The target is an HTH araC/xylS-type domain-containing protein from Flavobacterium.

Target sequence: MRKLQNYSAKMIDRLLLFTKYKNKIIQTSIKNTLQTLNSFDEQKKQEYLLTLDQVVVAEKIFLNRNLVIRDLSKKTSIPVHQLSILINTQYNLRFQDYINIKRVSYFIDNVDNLNWKKLTIEGMAWHSGFKSRTTCFRAFLKHTGKSPSDYFKFIKDRSQE

Starting nanobody, numbered sequentially along the chain: QVQLVESGGGSVQAGGSLRLSCAASGSTVSRYTIGWFRQAPGKEREGVAALVPVLNLAYYADSVKGRFTVSLDNAKNTVYLQMNSLKPEDTALYYCAATKRVILDGIEPEDFDYWGQGTQVTVSA

Structure prediction before any mutation:
């Protein structure tokens, strides 16, 4: 009886020690991972944002009608998953909305361009990187609250005031 | 909900410079269009500058073009208004404001949803 109870107490002690050791290893690994992610996030995030800005804004990659996130990943050397996370955490956008906002801005900036004088709304959408008038209209409504035609009527009326 | 706190106001002689800060909390500031506004005594609040981070675009009222610059520090979640060559007519209470909409065509107070409490700028002759 005494030996059996003593054996059980030693086994319980070994289990408790193993459990504490295992918990410490797990907590240390979690802490190290969080610290690595934290420092990586800020420094690498700034580098990624500069690279993203150069490719998308300065090089106007958004004009590519067939652009997919994999193409941006290749151009930037940023993995697809990290691009999605970067755009979402920085701007609260999915990839397609991020690109379509730039296409809308480009359309607005170029509507009075002499090279666009004879273009229809569909032609202007095409030259802004949209595949169709429908996708352009949806992007305008989503990001400005107006269709292209309504947007330019609104701007014309506002500027005459 | 984003919360905005302005700082960096003060008194300066004409020709001087100030840098205002708009510190954001509760959300990432780059998710918003950020506007700077000012209100002089007895006048209406007027737009001064706007920043659209997703477009890397800043634009300014004609009265401040060439003298004022907006910028963003993502690490500090803060927008700055650098004010150079200050004039007595720049004296006002300065506000930062935010909206989730992409604003491309003016700096109107009614377009902005979240407001700071303001910081005073006084420019003496």

All structures and changes in binding described here are computed predictions, with no laboratory measurement behind them.

## Mutant 1

R31Y+V54I+E108K changes all three binder loops. Arg31 in CDR1 hydrogen-bonds to the backbone of target Thr89 and lies against Tyr91 and Asn92. Val54 in CDR2 rests on target Tyr91, Tyr98 and Ile101, while Glu108 in CDR3 forms a salt bridge with target Arg158.

Predicted affinity rises sharply, and this becomes the working design. Tyr31 and Ile54 keep the old contacts and add target Gln90 and Leu93, respectively. Lys108 lies against target Phe154 and Arg158, putting like charges together. Fuller packing may outweigh the lost salt bridge, but no single mutation can take the credit.

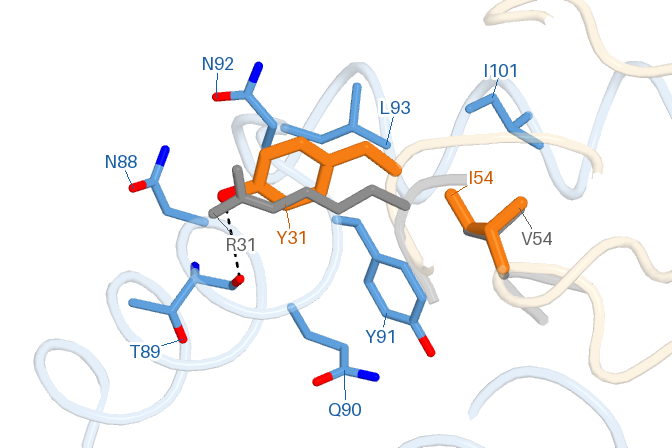
V54I and R31Y near target Gln90, Tyr91 and Leu93, with old side chains gray, new ones orange and target residues blue. These views use one predicted model apiece and draw its polar contacts as dashes; the description keeps to bonds found in a majority of the models.

## Mutant 2

I103F replaces a CDR3 isoleucine that has no stable contact with the target. Computed binding goes up, and the mutation is kept. Phe103 settles among target Ile101, Val104, Ser105, Ile108, His143, Thr144 and Tyr151. The broad ring probably fills this largely hydrophobic pocket between helices better than isoleucine can.

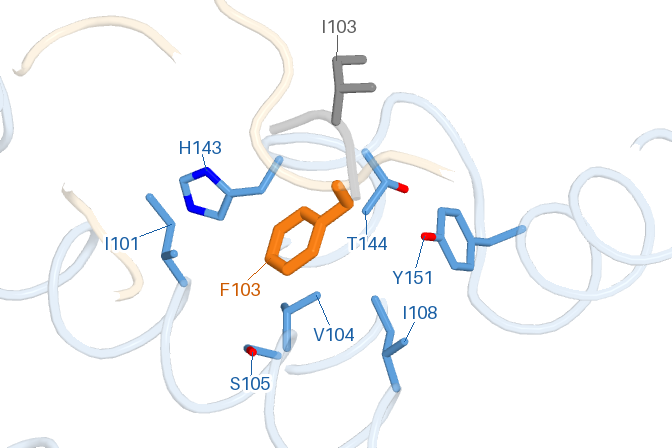
I103F among target Ile101, Val104, Ile108, His143 and Tyr151.

## Mutant 3

N56K puts a positive charge in CDR2, where Asn56 only grazes target Asp53. The mutant ranks far lower and is dropped. Lys56 does form a salt bridge with that aspartate, but the binder shifts, and its Ile54, Leu55 and Ala75 lose contact with target Ile101, Ser105 and Glu42, respectively. The new ion pair seems to come at the expense of existing packing.

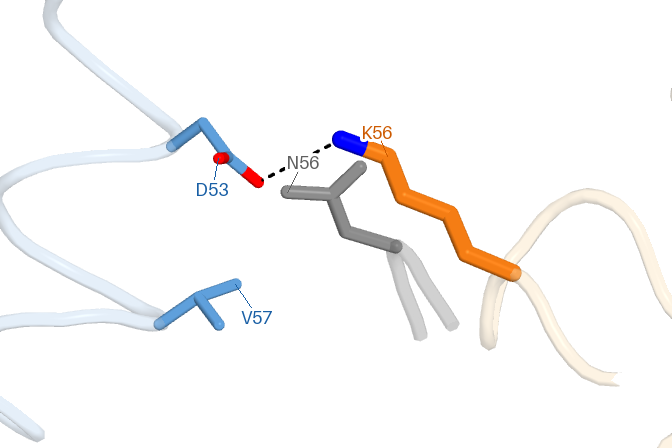
N56K beside target Asp53 and Val57.

## Mutant 4

Y31H exchanges the ring of binder Tyr31, which bonds to the backbone of target Thr89 and covers Gln90, Tyr91 and Asn92. The change is predicted to be tolerated, with no real gain, so the working design keeps tyrosine. His31 gives up target Gln90 but retains the other contacts, which apparently suffice.

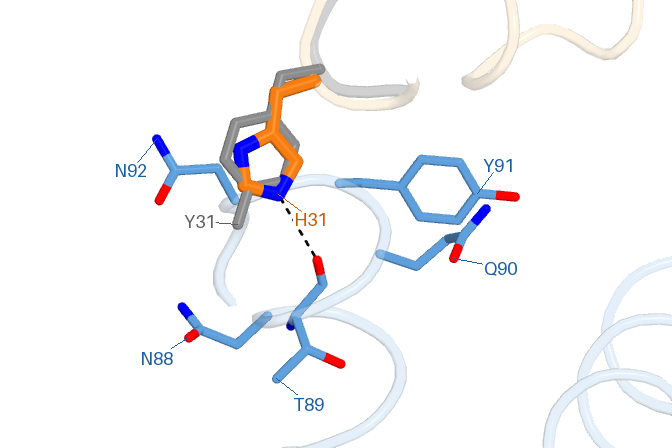
Y31H against the target stretch from Asn88 to Asn92.

## Mutant 5

In T28S+L55G+D111R, the outgoing binder residues are Thr28, which brushes target Thr89, Leu55, which rests on target Ser105, and Asp111, which pairs with target Arg158. The predicted effect is strongly negative, and none is kept. The binder can no longer be placed reliably. Stripping away the leucine side chain or facing arginine with arginine could each be responsible.

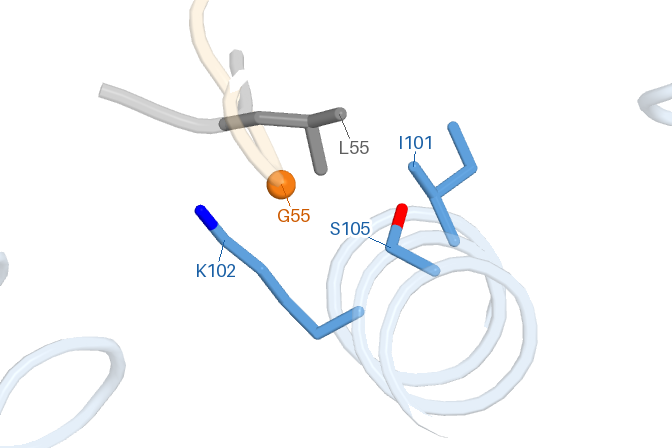
L55G near target Ile101, Lys102 and Ser105.

## Mutant 6

Y31R+F103I+D105P replaces the tyrosine lying along target Gln90 to Asn92, the phenylalanine in the pocket, and a CDR3 aspartate touching target Ile155. Computed binding goes down steeply, leaving the working design unchanged. Pro105 meets target Phe154, Ile155 and Arg158, but Arg31 loses target Gln90, and Ile103 reaches only target Thr144 and Tyr151. Given mutant 2, the underfilled pocket is probably part of the cost.

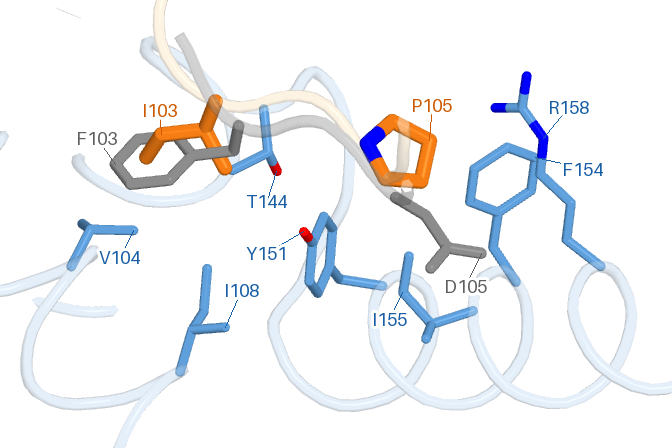
F103I and D105P with target Thr144, Tyr151, Phe154, Ile155 and Arg158.

## Mutant 7

S30F+K108R alters binder Ser30, hydrogen-bonded to the backbone of target Gln90, and binder Lys108, close to target Arg158. Predicted affinity falls a long way, and the pair is discarded. No dependable binding orientation emerges. A phenyl ring may be too bulky for the serine's place and cannot hydrogen-bond as a hydroxyl does, though the new arginine could also contribute.

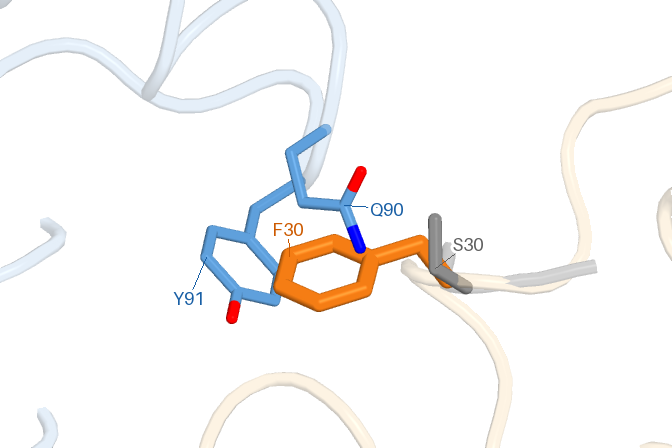
S30F, laid onto the earlier design's pose, beside target Gln90 and Tyr91.

## Mutant 8

Y31V+D105K+K108Q changes the tyrosine bonded to target Thr89, the aspartate on target Ile155 and the lysine near target Arg158. The mutant ranks about level with the working design and is not adopted. Val31 loses the hydrogen bond yet still touches target Tyr91 and Asn92. Lys105 stays on target Ile155, and both it and Gln108 lean on target Arg158. These binder positions look permissive, although gains and losses might be cancelling.

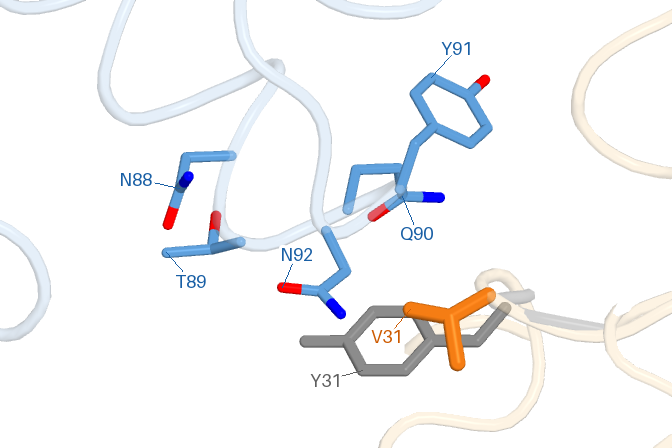
Y31V next to target Thr89, Tyr91 and Asn92.

## Mutant 9

Y31S+L55N+E110L replaces the tyrosine over target Gln90 to Asn92, the leucine on target Ser105 and a CDR3 glutamate that scarcely reaches target Arg158. The combination is predicted to be damaging and is set aside. Ser31 touches target Tyr91 and makes a main-chain bond with Gln90, Asn55 only skims the target, and Leu110 finds no lasting partner. Binder Asp111 also loses its salt bridge, which together with thinner packing may explain the decline.

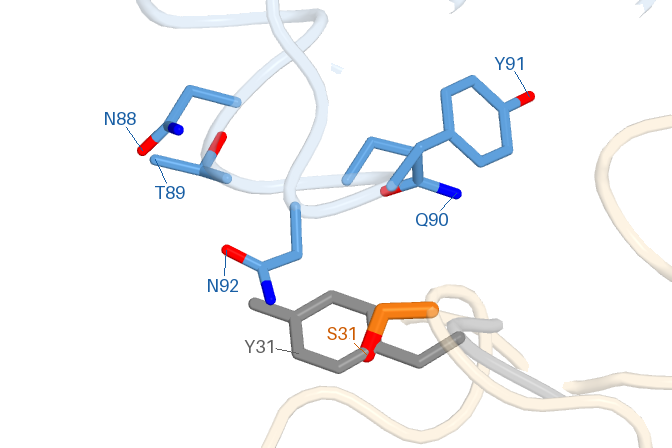
Y31S alongside target Thr89, Gln90 and Tyr91.

## Mutant 10

I54L+F103R changes binder Ile54, seated on target Tyr91, Leu93, Tyr98 and Ile101, along with the pocket-filling Phe103. This ranks much lower, so both old residues stay. Leu54 reproduces the isoleucine's contacts. Arg103 hydrogen-bonds to target Ser105 and pairs with Asp109, but leaves much of the pocket, including His143, Thr144 and Tyr151. That makes the arginine the likelier cause, its polar bonds apparently a poor substitute for a buried ring.

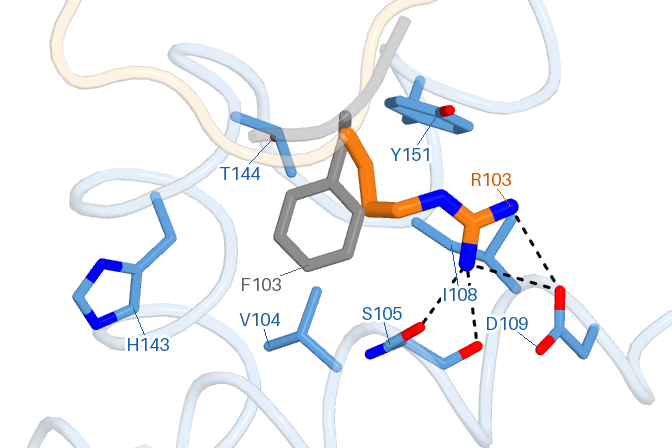
F103R with target Ser105, Ile108, Asp109 and Tyr151.

## Mutant 11

L55Y enlarges the CDR2 leucine that lies against target Ser105. Computed binding goes down heavily, and leucine is retained. The modelled complex is too uncertain for its contacts to explain why. Perhaps a rigid phenol ring lacks room against this target helix.

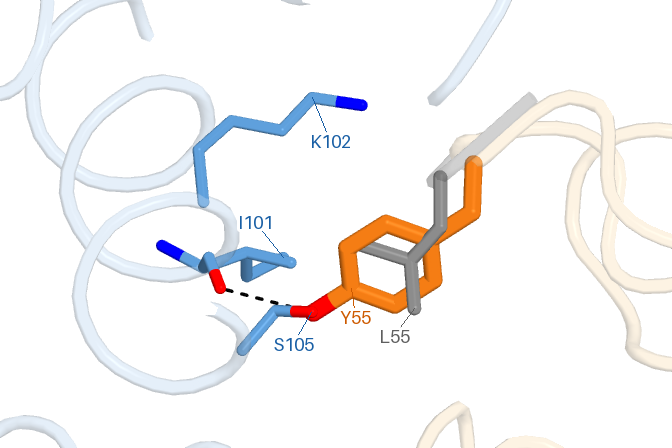
L55Y beside target Ile101, Lys102 and Ser105.

## Mutant 12

V102L+D105G lies within CDR3, where Val102 just brushes target Ile101 and Asp105 rests on target Ile155. The pair is predicted to be advantageous and joins the working design. Leu102 now sits against target Ile101, while Gly105 makes little contact. New hydrogen bonds run from the backbones of binder Phe103 and Leu104 to target Tyr151 and Arg158, respectively. Leucine's reach and glycine's flexibility may let the loop seat more closely, though their effects cannot be separated.

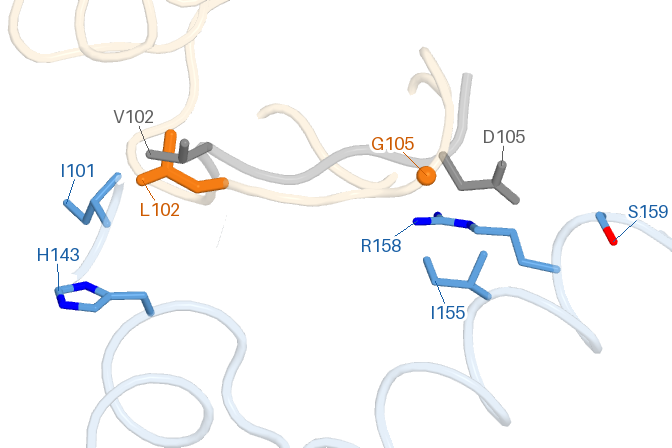
D105G and V102L with target Ile101, His143, Ile155 and Arg158.

## Mutant 13

S30E+P53Y replaces the serine bonded to the backbone of target Gln90 and a CDR2 proline in faint contact with target Tyr91. Predicted affinity falls sharply, and neither mutation is carried forward. There is no trustworthy arrangement of the complex to inspect. Crowding at binder position 30 would fit mutant 7, but removing the proline could equally reshape CDR2.

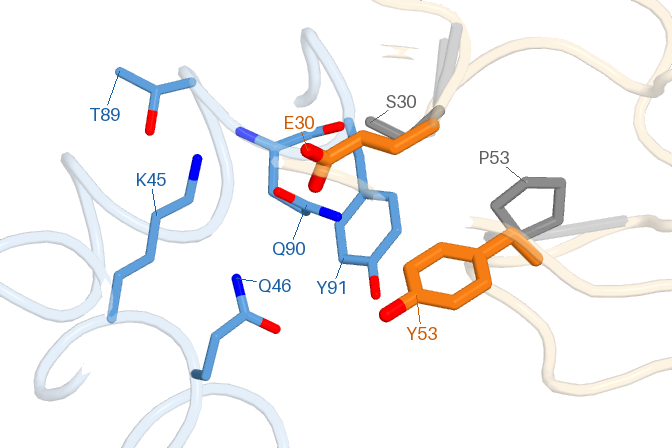
S30E and P53Y, laid onto the earlier design's pose, near target Lys45, Gln46, Gln90 and Tyr91.

## Mutant 14

Y31R+F103I restores two starting residues, removing the rings that cover target Gln90 to Asn92 and occupy the pocket. The predicted effect is severely negative, so the working design stands. Arg31 now bonds to the backbone of target Tyr91, Ile103 hardly reaches target Tyr151, and binder Leu104 loses its bond to target Arg158. The revised CDR3 probably still depends on its phenylalanine, though both reversions may matter.

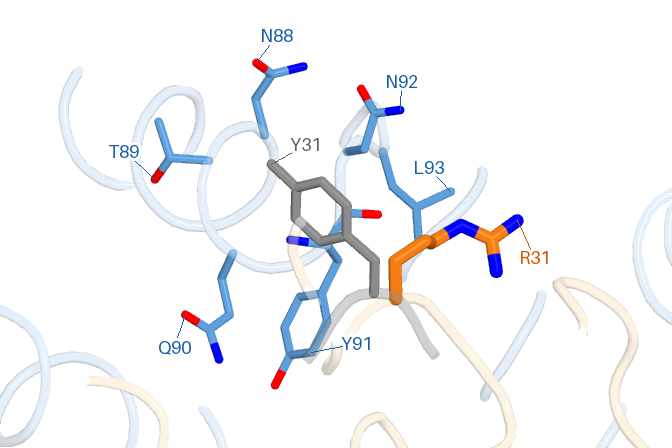
Y31R near target Tyr91, Asn92 and Leu93.

## Mutant 15

I54V+F103S shrinks binder Ile54, which touches target Tyr91, Leu93 and Ile101, and binder Phe103 in the pocket. The mutant ranks far lower and is not kept. Its position on the target is unresolved. Lost hydrophobic bulk is a reasonable explanation, especially at position 103, since the starting design docks with Val54.

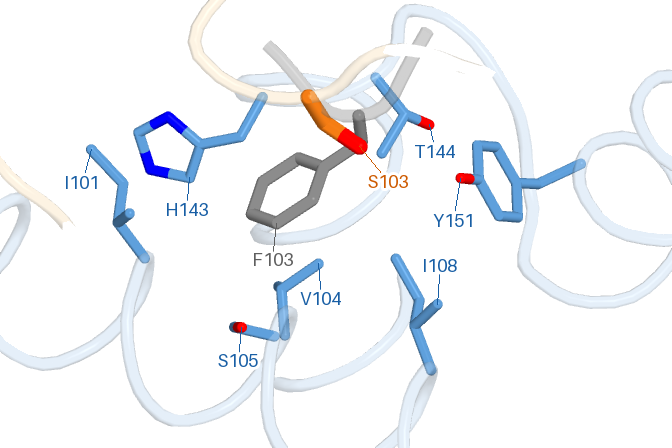
F103S, laid onto the earlier design's pose, among target Val104, Ile108, His143 and Tyr151.

## What the target favors

The best design is mutant 12, carrying R31Y+V54I+V102L+I103F+D105G+E108K. It ranks far higher than the start, and its interface is predicted with confidence.

Final sequence: QVQLVESGGGSVQAGGSLRLSCAASGSTVSYYTIGWFRQAPGKEREGVAALVPILNLAYYADSVKGRFTVSLDNAKNTVYLQMNSLKPEDTALYYCAATKRLFLGGIKPEDFDYWGQGTQVTVSA

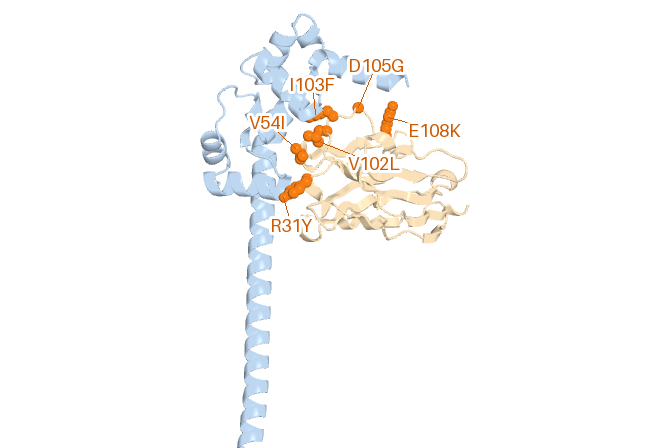
The whole final complex, with the target pale blue, the binder pale orange and side chains that differ from the start as orange spheres.

The predictions most clearly favor phenylalanine at binder position 103, in the pocket lined by target Ile101, Val104, Ile108 and Tyr151. They also favor a design with aliphatic side chains nearby: binder Ile54, Leu55 and Leu102 converge on target Ile101, with the isoleucine extending to target Tyr91 and Leu93.

On one flank, the small Ser30 and framework Asn74 of the binder hydrogen-bond to target Gln90, while tyrosine or histidine at binder position 31 covers target Tyr91 and Asn92. On the other, binder Asp111 and the backbone of Leu104 hold target Arg158. Binder positions 105 and 108 appear more forgiving, and Gly105 is favored in combination with Leu102.

The predictions argue against isoleucine at binder position 103, tyrosine at 55 and lysine at 56. Less directly, because other mutations accompany them, they disfavor polar residues at 103, larger ones at 30, glycine or asparagine at 55 and a positive charge at 111. Throughout, they favor preserving hydrophobic packing over adding a salt bridge that disturbs it.